# Two Helices on a Basic, Greasy Surface: A Study in Side-Chain Choice

## The chemical problem

The target is a protein sequence from Vibrio, possibly a single domain of a longer chain. Every structure and every outcome below is a computer prediction; no experiment has tested any of them.

Target: MKSNKNWRPLSVSVWHYLIEHRDNKSLFFHDVAREVGISLRHLNYPLAYVLEFCERQSLPPLTGIVLIKQETVRLQRECPSAHFRLKHQGQFYYPCDASFEALYQQKLAEVRRFDWQAIHYAPSPLTVFELKSQWLEAKKQRAPGTPHAHHLSQLARR

Starting binder: SWDDYDLDNDEDYEEAKNAMEEEFERALEEALGGEPTEEELLQLYYDVPDMMEELVDRQEMNE

The predicted pose of the binder on its target:
Amino acid sequence: MKSNKNWRPLSVSVWHYLIEHRDNKSLFFHDVAREVGISLRHLNYPLAYVLEFCERQSLPPLTGIVLIKQETVRLQRECPSAHFRLKHQGQFYYPCDASFEALYQQKLAEVRRFDWQAIHYAPSPLTVFELKSQWLEAKKQRAPGTPHAHHLSQLARR
Amino acid sequence: SWDDYDLDNDEDYEEAKNAMEEEFERALEEALGGEPTEEELLQLYYDVPDMMEELVDRQEMNE
């Protein structure tokens, strides 16, 4: 049964891959999936484990180095992958928040200079769906998005 | 519909994402009555990955 798959072993592979490549100028979501051997539809599952570990251990947000491709029309900047947020001074910041970009660049610099060799990665014992539930609940509690975002979501479901 | 894509196939996954981005851009421009700002586009391009993740989660929970 696919809903019982344990994504934690793959999250270990993703952890090591990201540490090894943390200095890459551009590390794209599609390339990470290909190089680790994970389908695009599933890559966010191990990424969620890695981000949760970094948040729980007060480490730099390692998964922030994984980017959406710049070839998306009209975007003028590189942006982190969708399953990402910053934790700073007890609060969460999401990519569309006004203060996100400056804090994100600061945190990326921290990721690149941090001494990861001393860190033993241990993914959460929770299932991936339990982690995603916690993430979604926290995201709902931030300021609401624009009304157009809800409309667009309804269009996608048709 | 988005359910017609085989999301286990990475080429179909990319095609679905690109089609959704195009549909969202058209819907956003219609709702705004003009060109969106960079911040509105940023919101759109994060809405697409959120929706893709939701489609994947729906399939994983029902399989």
């Amino acid at each position: 049964m696919k809903s019982n798959k344990n994504w934690r072993p793959l999250s270990v592979s993703v952890w090591h891959y990201l540490i090894e490549h943390r200095d890459n100028k551009s590390l794209f979501f599609h390339d990470v999936a290909r190089e680790v051997g994970i389908s695009l539809r599933h890559l966010n599952y191990p990424l969620a484990y890695v981000l949760e570990f970094c948040e729980r251990q007060s480490l730099p947000p390692l998964t922030g180095i994984v980017l959406i491709k710049q070839e998306t029309v009209r975007l003028q900047r590189e942006c982190p992958s969708a399953h990402f947020r910053l934790k700073h001074q007890g609060q969460f910041y999401y990519p569309c928040d006004a203060s996100f970009e400056a804090l994100y660049q600061q945190k990326l610099a921290e990721v690149r200079r941090f001494d990861w060799q001393a860190i033993h990665y241990a993914p959460s014992p929770l299932t991936v769906f339990e982690l995603k539930s916690q993430w979604l609940e926290a995201k709902k509690q931030r300021a609401p998005g624009t009304p157009h975002a809800h409309h667009l979501s309804q269009l996608a479901r048709r | 519909s988005w359910d017609d894509y085989d999301l286990d196939n990475d080429e179909d996954y990319e095609e679905a994402k690109n089609a959704m981005e195009e549909e969202f851009e058209r819907a956003l421009e219609e709702a705004l009555g003009g060109e969106p700002t960079e911040e509105e586009l940023l919101q759109l391009y994060y809405d697409v990955p959120d929706m893709m993740e939701e489609l994947v989660d729906r399939q994983e929970m029902n399989e």

The site poses a mixed problem. Target residues Arg41, Arg74, Arg77, Lys132 and Lys139 offer positive charge, while Leu40, Leu75, Pro95, Cys96 and Ala156 form greasy patches between them. The starting binder answered with two helices rich in acids and a few large side chains: Tyr13 on helix 1 lay over Leu40 and Arg41, and Tyr46 on helix 2 sat among Cys79, Pro80, Ala82, Pro95 and Cys96. Each design below was compared with the incumbent, the best design up to that point.

## 1. A27F

The mutation A27F left predicted affinity about the same, so the incumbent stayed. Ala27, on helix 1, had only grazed the target's Leu152 and Leu155. Phe27 rested against His151 instead. The larger ring found a neighbor, but probably added too little to matter.

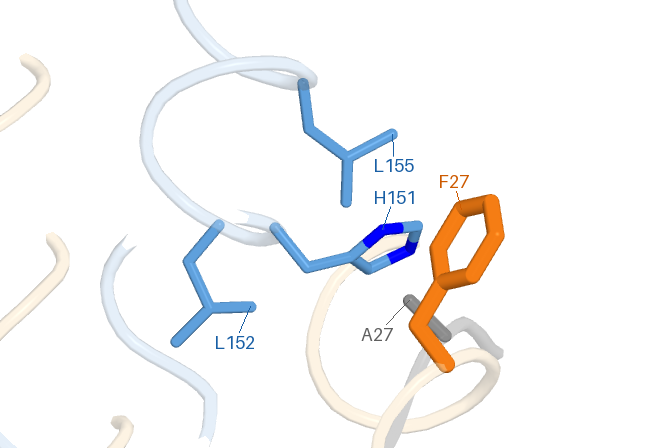
Close-up of A27F, with the old side chain gray, the new one orange and the target's His151, Leu152 and Leu155 blue. These views use one predicted model apiece and draw its polar contacts as dashes; a bond that most other predictions lack is treated as absent in the text.

## 2. Y46M

With Y46M, predicted affinity did not move appreciably, and the incumbent was kept. Tyr46 had touched five target residues, and its side chain hydrogen-bonded to the backbone of Pro80. Met46 kept only Pro95. Methionine is still greasy, which may be why the loss was tolerated.

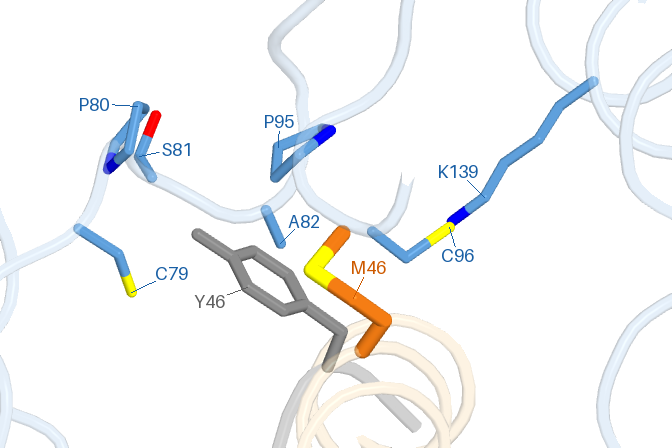
Close-up of Y46M beside the target's Cys79, Pro80, Ser81, Ala82, Pro95, Cys96 and Lys139.

## 3. W2Y and M51I

Together, W2Y and M51I produced no real change in predicted affinity; the incumbent held. In the N-terminal loop, Trp2 had covered the target's Ala156, which Tyr2 only brushed. On helix 2, Met51 had also met Ala156, whereas Ile51 lay against Ser153. These neighbors are small, so there was perhaps little contact to lose.

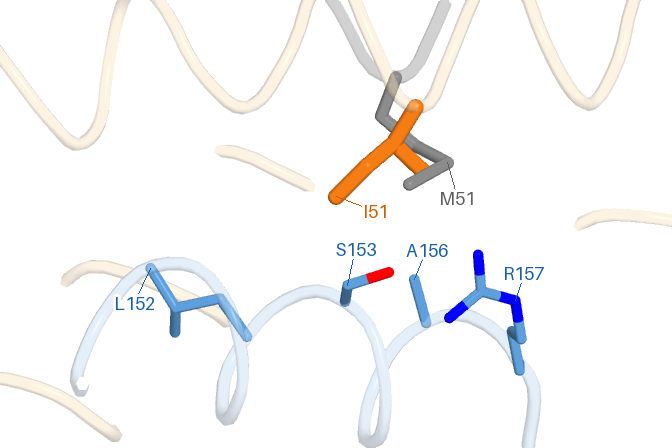
Close-up of M51I beside the target's Leu152, Ser153, Ala156 and Arg157.

## 4. Y13E

Predicted affinity decreased with Y13E, and the incumbent remained in place. Tyr13 had spread across the target's Leu40 and Arg41; Glu13 could not be placed reliably. An acid might have suited Arg41, but it offers no aromatic surface to Leu40, a likely reason for the decrease.

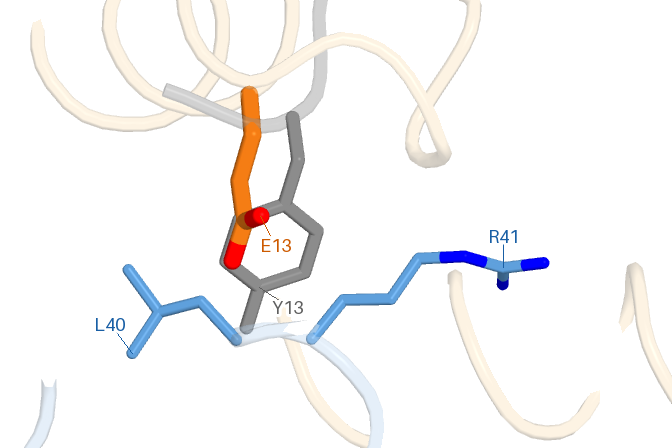
Close-up of Y13E beside the target's Leu40 and Arg41.

## 5. E14K and E29P

The pair E14K and E29P gave a predicted affinity level with the incumbent's, which was retained. On helix 1, Lys14 still lay against the target's Leu40, as Glu14 had. Pro29 lost the salt bridge that Glu29 had made with Arg74. Binder Glu35 still paired with that arginine, which may have softened the loss.

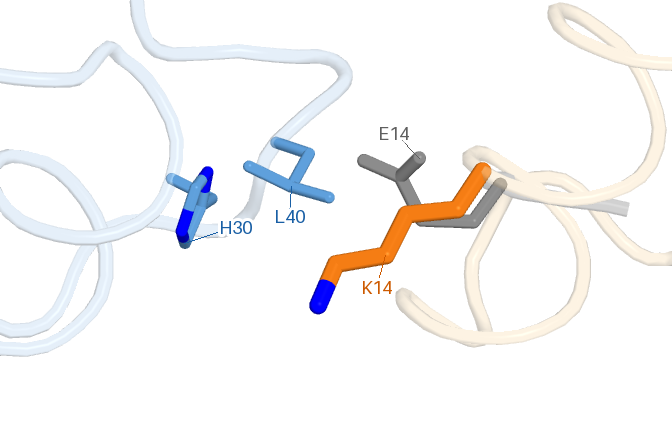
Close-up of E14K beside the target's His30 and Leu40.

## 6. E14N

Tested alone, E14N also left predicted affinity nearly unchanged, and the incumbent carried on. Asn14 made only slight contact with the target's Leu40, where Glu14 had lain more fully. A polar side chain gains little from a leucine, so this contact was probably worth little.

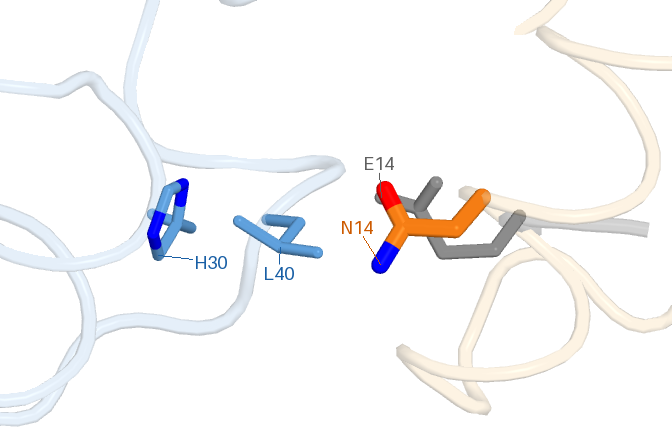
Close-up of E14N beside the target's His30 and Leu40.

## 7. L42E

L42E brought no clear shift in predicted affinity, and the incumbent survived. Leu42, on helix 2, had covered the target's Cys96. Glu42 reached only the fringes of Leu75 and Arg77, and nearby Gln43 also let go of Cys96. The new acid's attraction to Arg77 may have offset some of the lost greasy contact.

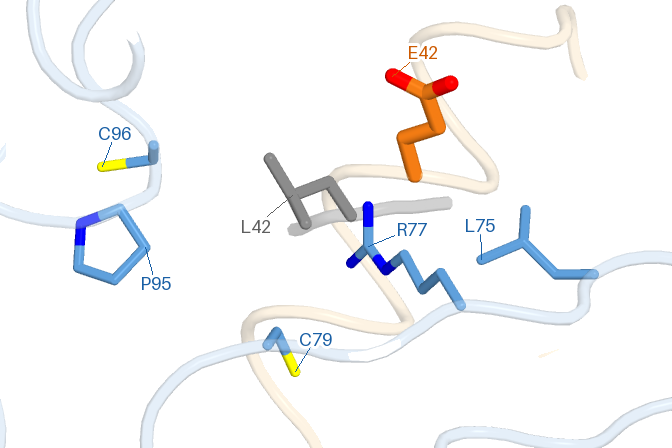
Close-up of L42E beside the target's Leu75, Arg77, Cys79, Pro95 and Cys96.

## 8. Y13L and Y46W

Combining Y13L with Y46W caused a large decrease in predicted affinity, so neither mutation was carried forward. Tyr13 had met the target's Leu40 and Arg41, and Tyr46 had filled the Pro80 to Cys96 region. Neither replacement settled into a dependable position. Tryptophan's extra bulk may have fitted poorly, but the pair cannot be separated.

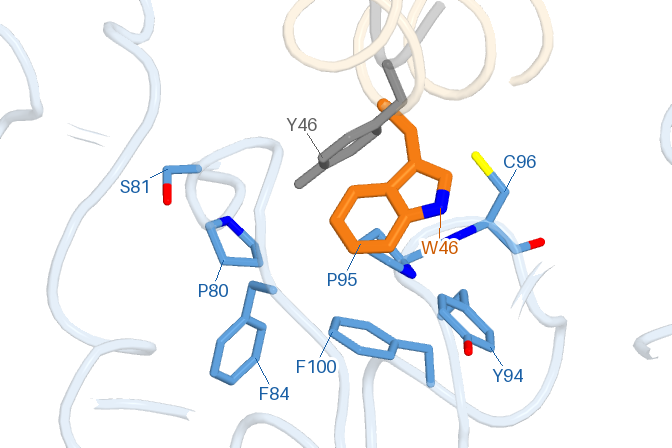
Close-up of Y46W, laid onto the earlier design's pose, beside the target's Pro80, Ser81, Phe84, Tyr94, Pro95, Cys96 and Phe100.

## 9. L7E and E25F

For L7E and E25F, predicted affinity decreased and the incumbent stood. Leu7, in the N-terminal loop, had merely skimmed the target's Arg41, and Glu25, on helix 1, had skimmed Val73. Neither new side chain was placed with confidence. Such slight contacts do not explain the decrease, nor show which mutation caused it.

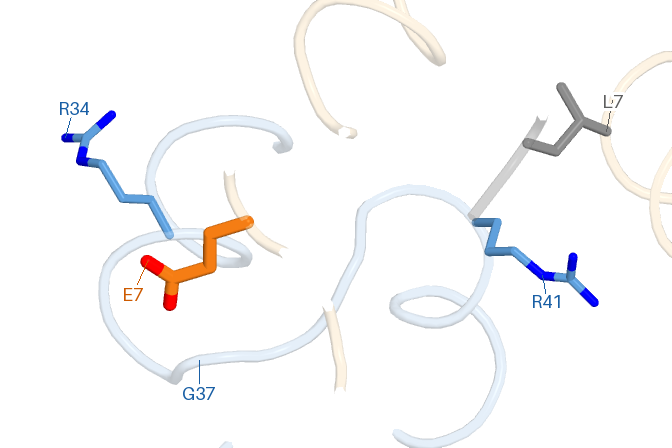
Close-up of L7E, laid onto the earlier design's pose, beside the target's Arg34, Gly37 and Arg41.

## 10. L28I and E60Q

L28I and E60Q together decreased predicted affinity, leaving the incumbent unchanged. Leu28 had touched the target's His148. Glu60, on helix 2, had formed a salt bridge with Arg41, hydrogen-bonded to His42 and leaned on Tyr45 and Phe129. Glutamine carries no charge to pair with Arg41, a plausible cause, though L28I may have contributed.

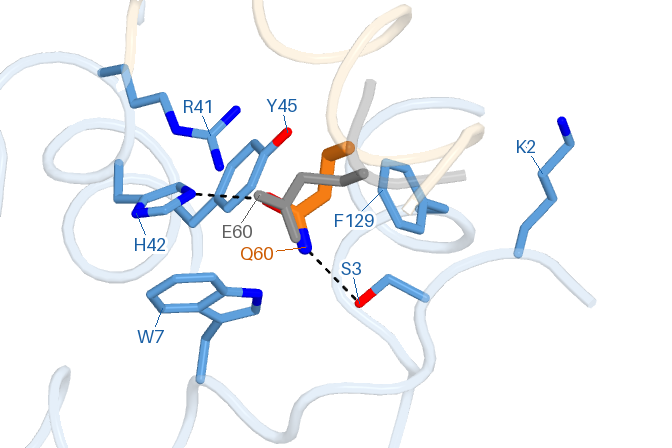
Close-up of E60Q beside the target's Lys2, Ser3, Trp7, Arg41, His42, Tyr45 and Phe129.

## 11. E39D

E39D yielded essentially the same predicted affinity, and the incumbent was not replaced. Glu39, at the start of helix 2, had formed a salt bridge with the target's Arg77. Asp39 keeps the charge but is one carbon shorter, and scarcely reached it. That salt bridge was apparently dispensable.

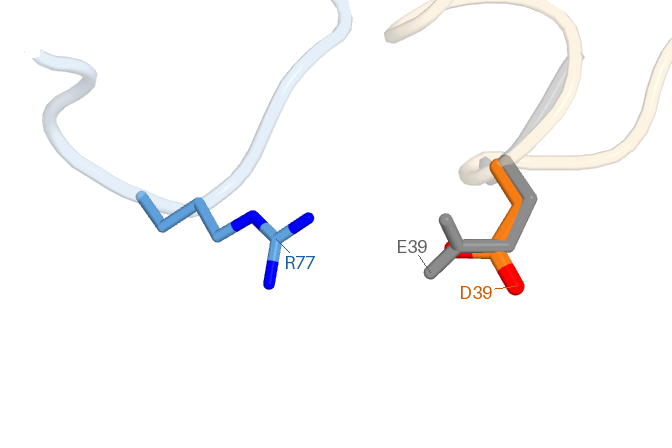
Close-up of E39D beside the target's Arg77.

## 12. W2I and V56F

W2I and V56F made no notable difference to predicted affinity, so the incumbent persisted. Ile2 lost Trp2's hold on the target's Ala156. On helix 2, Phe56 touched Arg41 more lightly than Val56 had, despite its size. New contacts from binder Glu25 to Arg74 and Ala27 to Leu155 may have compensated.

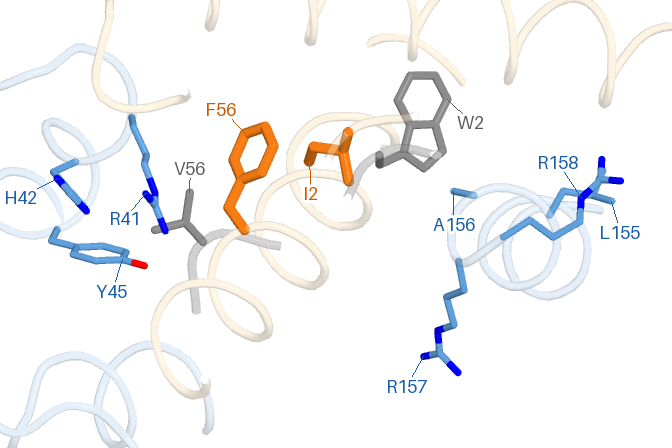
Close-up of V56F and W2I beside the target's Arg41, His42, Tyr45, Leu155, Ala156, Arg157 and Arg158.

## 13. W2V and P36D

W2V and P36D also left predicted affinity about where it was; the incumbent endured. Val2 made no lasting contact with the target. In the loop between the helices, Asp36 gained a salt bridge with Arg74 while neighboring Glu35 lost its own. One acid seems simply to have replaced another.

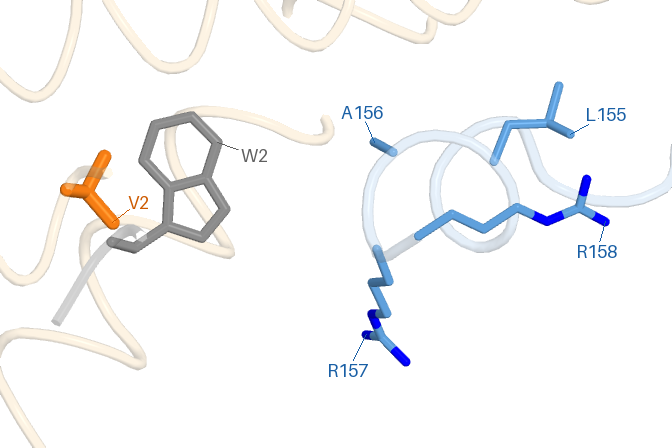
Close-up of W2V beside the target's Leu155, Ala156, Arg157 and Arg158.

## 14. E14D and E53Q

E14D and E53Q together gave a large increase in predicted affinity, and this design became the new incumbent. Asp14 left the target's Leu40 and hydrogen-bonded to His30. Gln53, on helix 2, gave up Glu53's salt bridge with Lys132 and hydrogen-bonded to Asn44, also touching Ala82. Both new pairings match polar groups, a plausible benefit, but the gain cannot be divided between them.

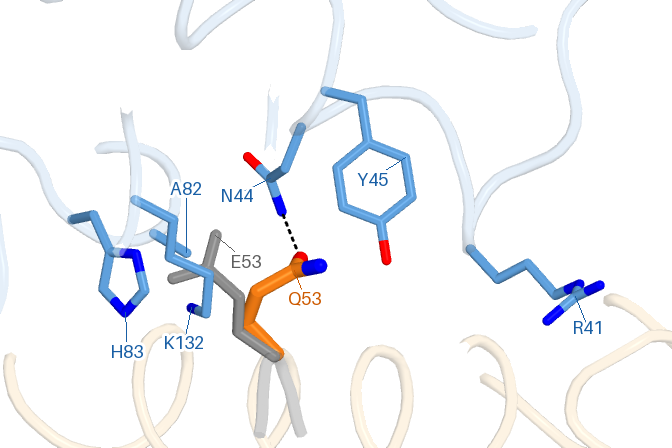
Close-up of E53Q beside the target's Arg41, Asn44, Tyr45, Ala82, His83 and Lys132.

## 15. E35L and R58D

Built on the new incumbent, E35L and R58D decreased predicted affinity and were dropped. Glu35 had formed a salt bridge with the target's Arg74; Leu35 touched the same residue without any charge to offer. That may explain the decrease. Arg58 had only grazed Ala156 and Arg157, and Asp58 held neither, so its share is unclear.

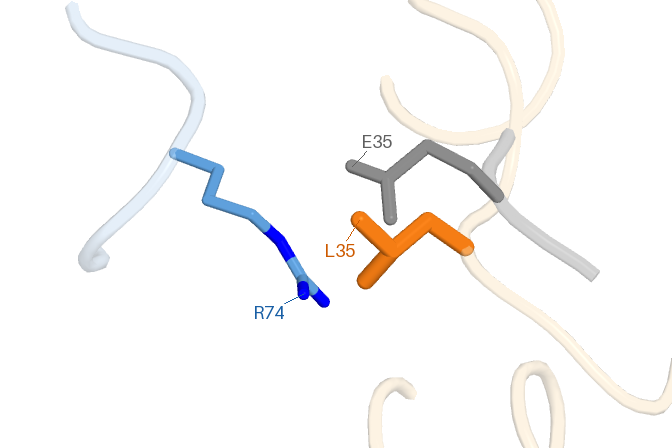
Close-up of E35L beside the target's Arg74.

## 16. W2Y

On this incumbent, W2Y alone decreased predicted affinity, and Trp2 was kept. Trp2 now hydrogen-bonded through its side chain to the backbone of the target's Leu155, besides covering Ala156. Tyr2 kept only a faint touch on Ala156. The smaller aromatic probably covered less surface, though position 2 had tolerated changes in the earlier background.

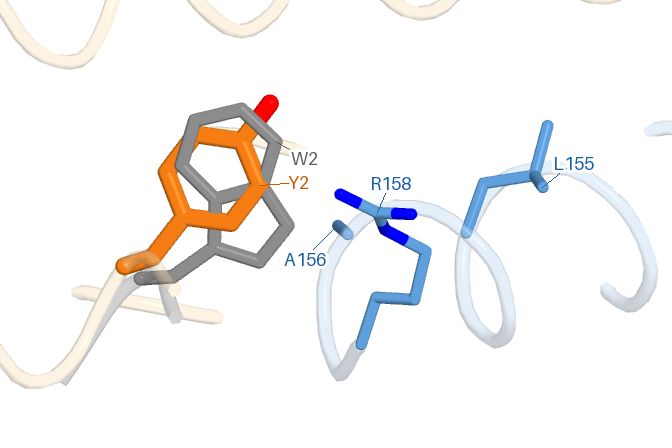
Close-up of W2Y beside the target's Leu155, Ala156 and Arg158.

## 17. P49N

P49N increased predicted affinity and became the incumbent, carrying E14D and E53Q with it. Pro49 had touched the target's Ile68 and Ala82; Asn49 kept only Ala82. Its own contacts therefore do not explain the gain. Proline fits poorly within a helix, so its removal may have helped helix 2; nearby Leu42 also gained contact with Leu75 and Cys96.

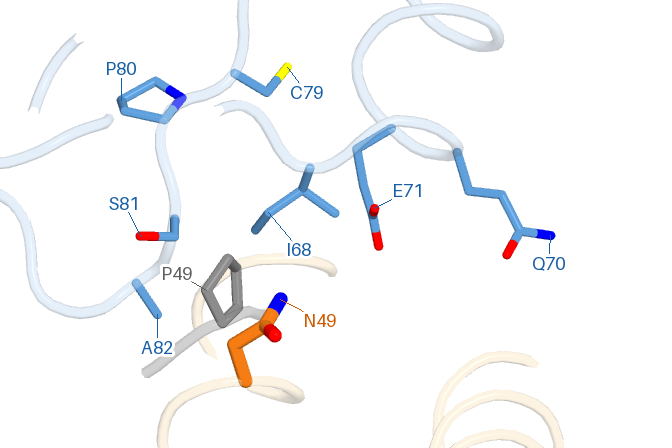
Close-up of P49N beside the target's Ile68, Gln70, Glu71, Cys79, Pro80, Ser81 and Ala82.

## 18. D14N and M51F

D14N and M51F left predicted affinity about the same, and the incumbent was retained. Asn14 lost the hydrogen bond to the target's His30 and only skimmed Leu40. Phe51 stayed against Arg157, as Met51 had. Both are large, greasy side chains, which may account for the easy exchange at position 51.

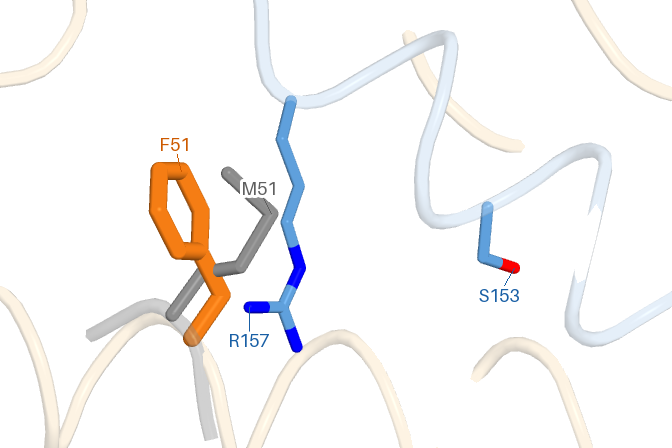
Close-up of M51F beside the target's Ser153 and Arg157.

## The best design

The best design overall was the one carrying E14D, E53Q and P49N. Its predicted affinity showed a large increase over the start, with a confidently modelled interface.

Final binder: SWDDYDLDNDEDYDEAKNAMEEEFERALEEALGGEPTEEELLQLYYDVNDMMQELVDRQEMNE

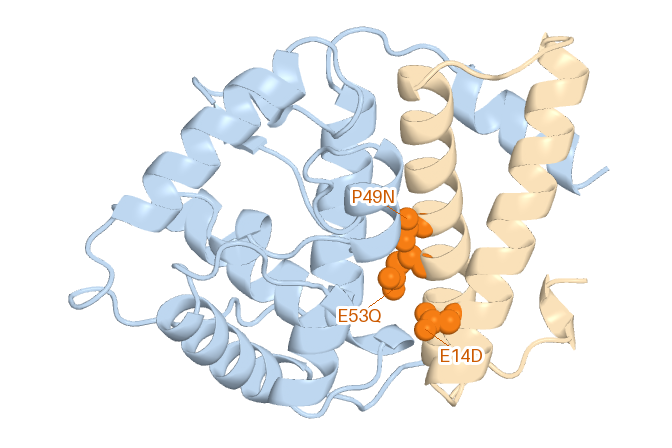
The whole final complex, with the target pale blue, the binder pale orange and the side chains that differ from the start shown as orange spheres.

## What this target wants from a binder

The predictions favor an aromatic side chain at position 13, over the target's Leu40 and Arg41: glutamate alone was unfavorable there, and leucine failed in company with Y46W. At position 46, tyrosine and methionine both served, while tryptophan remains doubtful.

Acids suit the basic rim. In the final model, Asp8 and Glu60 paired with Arg41, Glu21 and Glu25 with Arg74, Asp50 with Lys139 and Asp57 with Lys132. Losing the charge at 60 or 35 accompanied decreases, though each time with a second mutation. Not every acid mattered: E39D was neutral.

Position 53 appears to favor a neutral polar side chain near Asn44, but its benefit was never separated from that of E14D. Position 14 itself tolerated several polar side chains. Asparagine was preferred to proline at 49, within helix 2. Leucine at 42 met Leu75 and Cys96 in the final model, although glutamate was tolerated earlier. Tryptophan at 2 is the cautious choice, since its value depended on the background.

The predictions therefore advise against an acid at 13, a proline at 49, and careless removal of negative charge facing the arginines.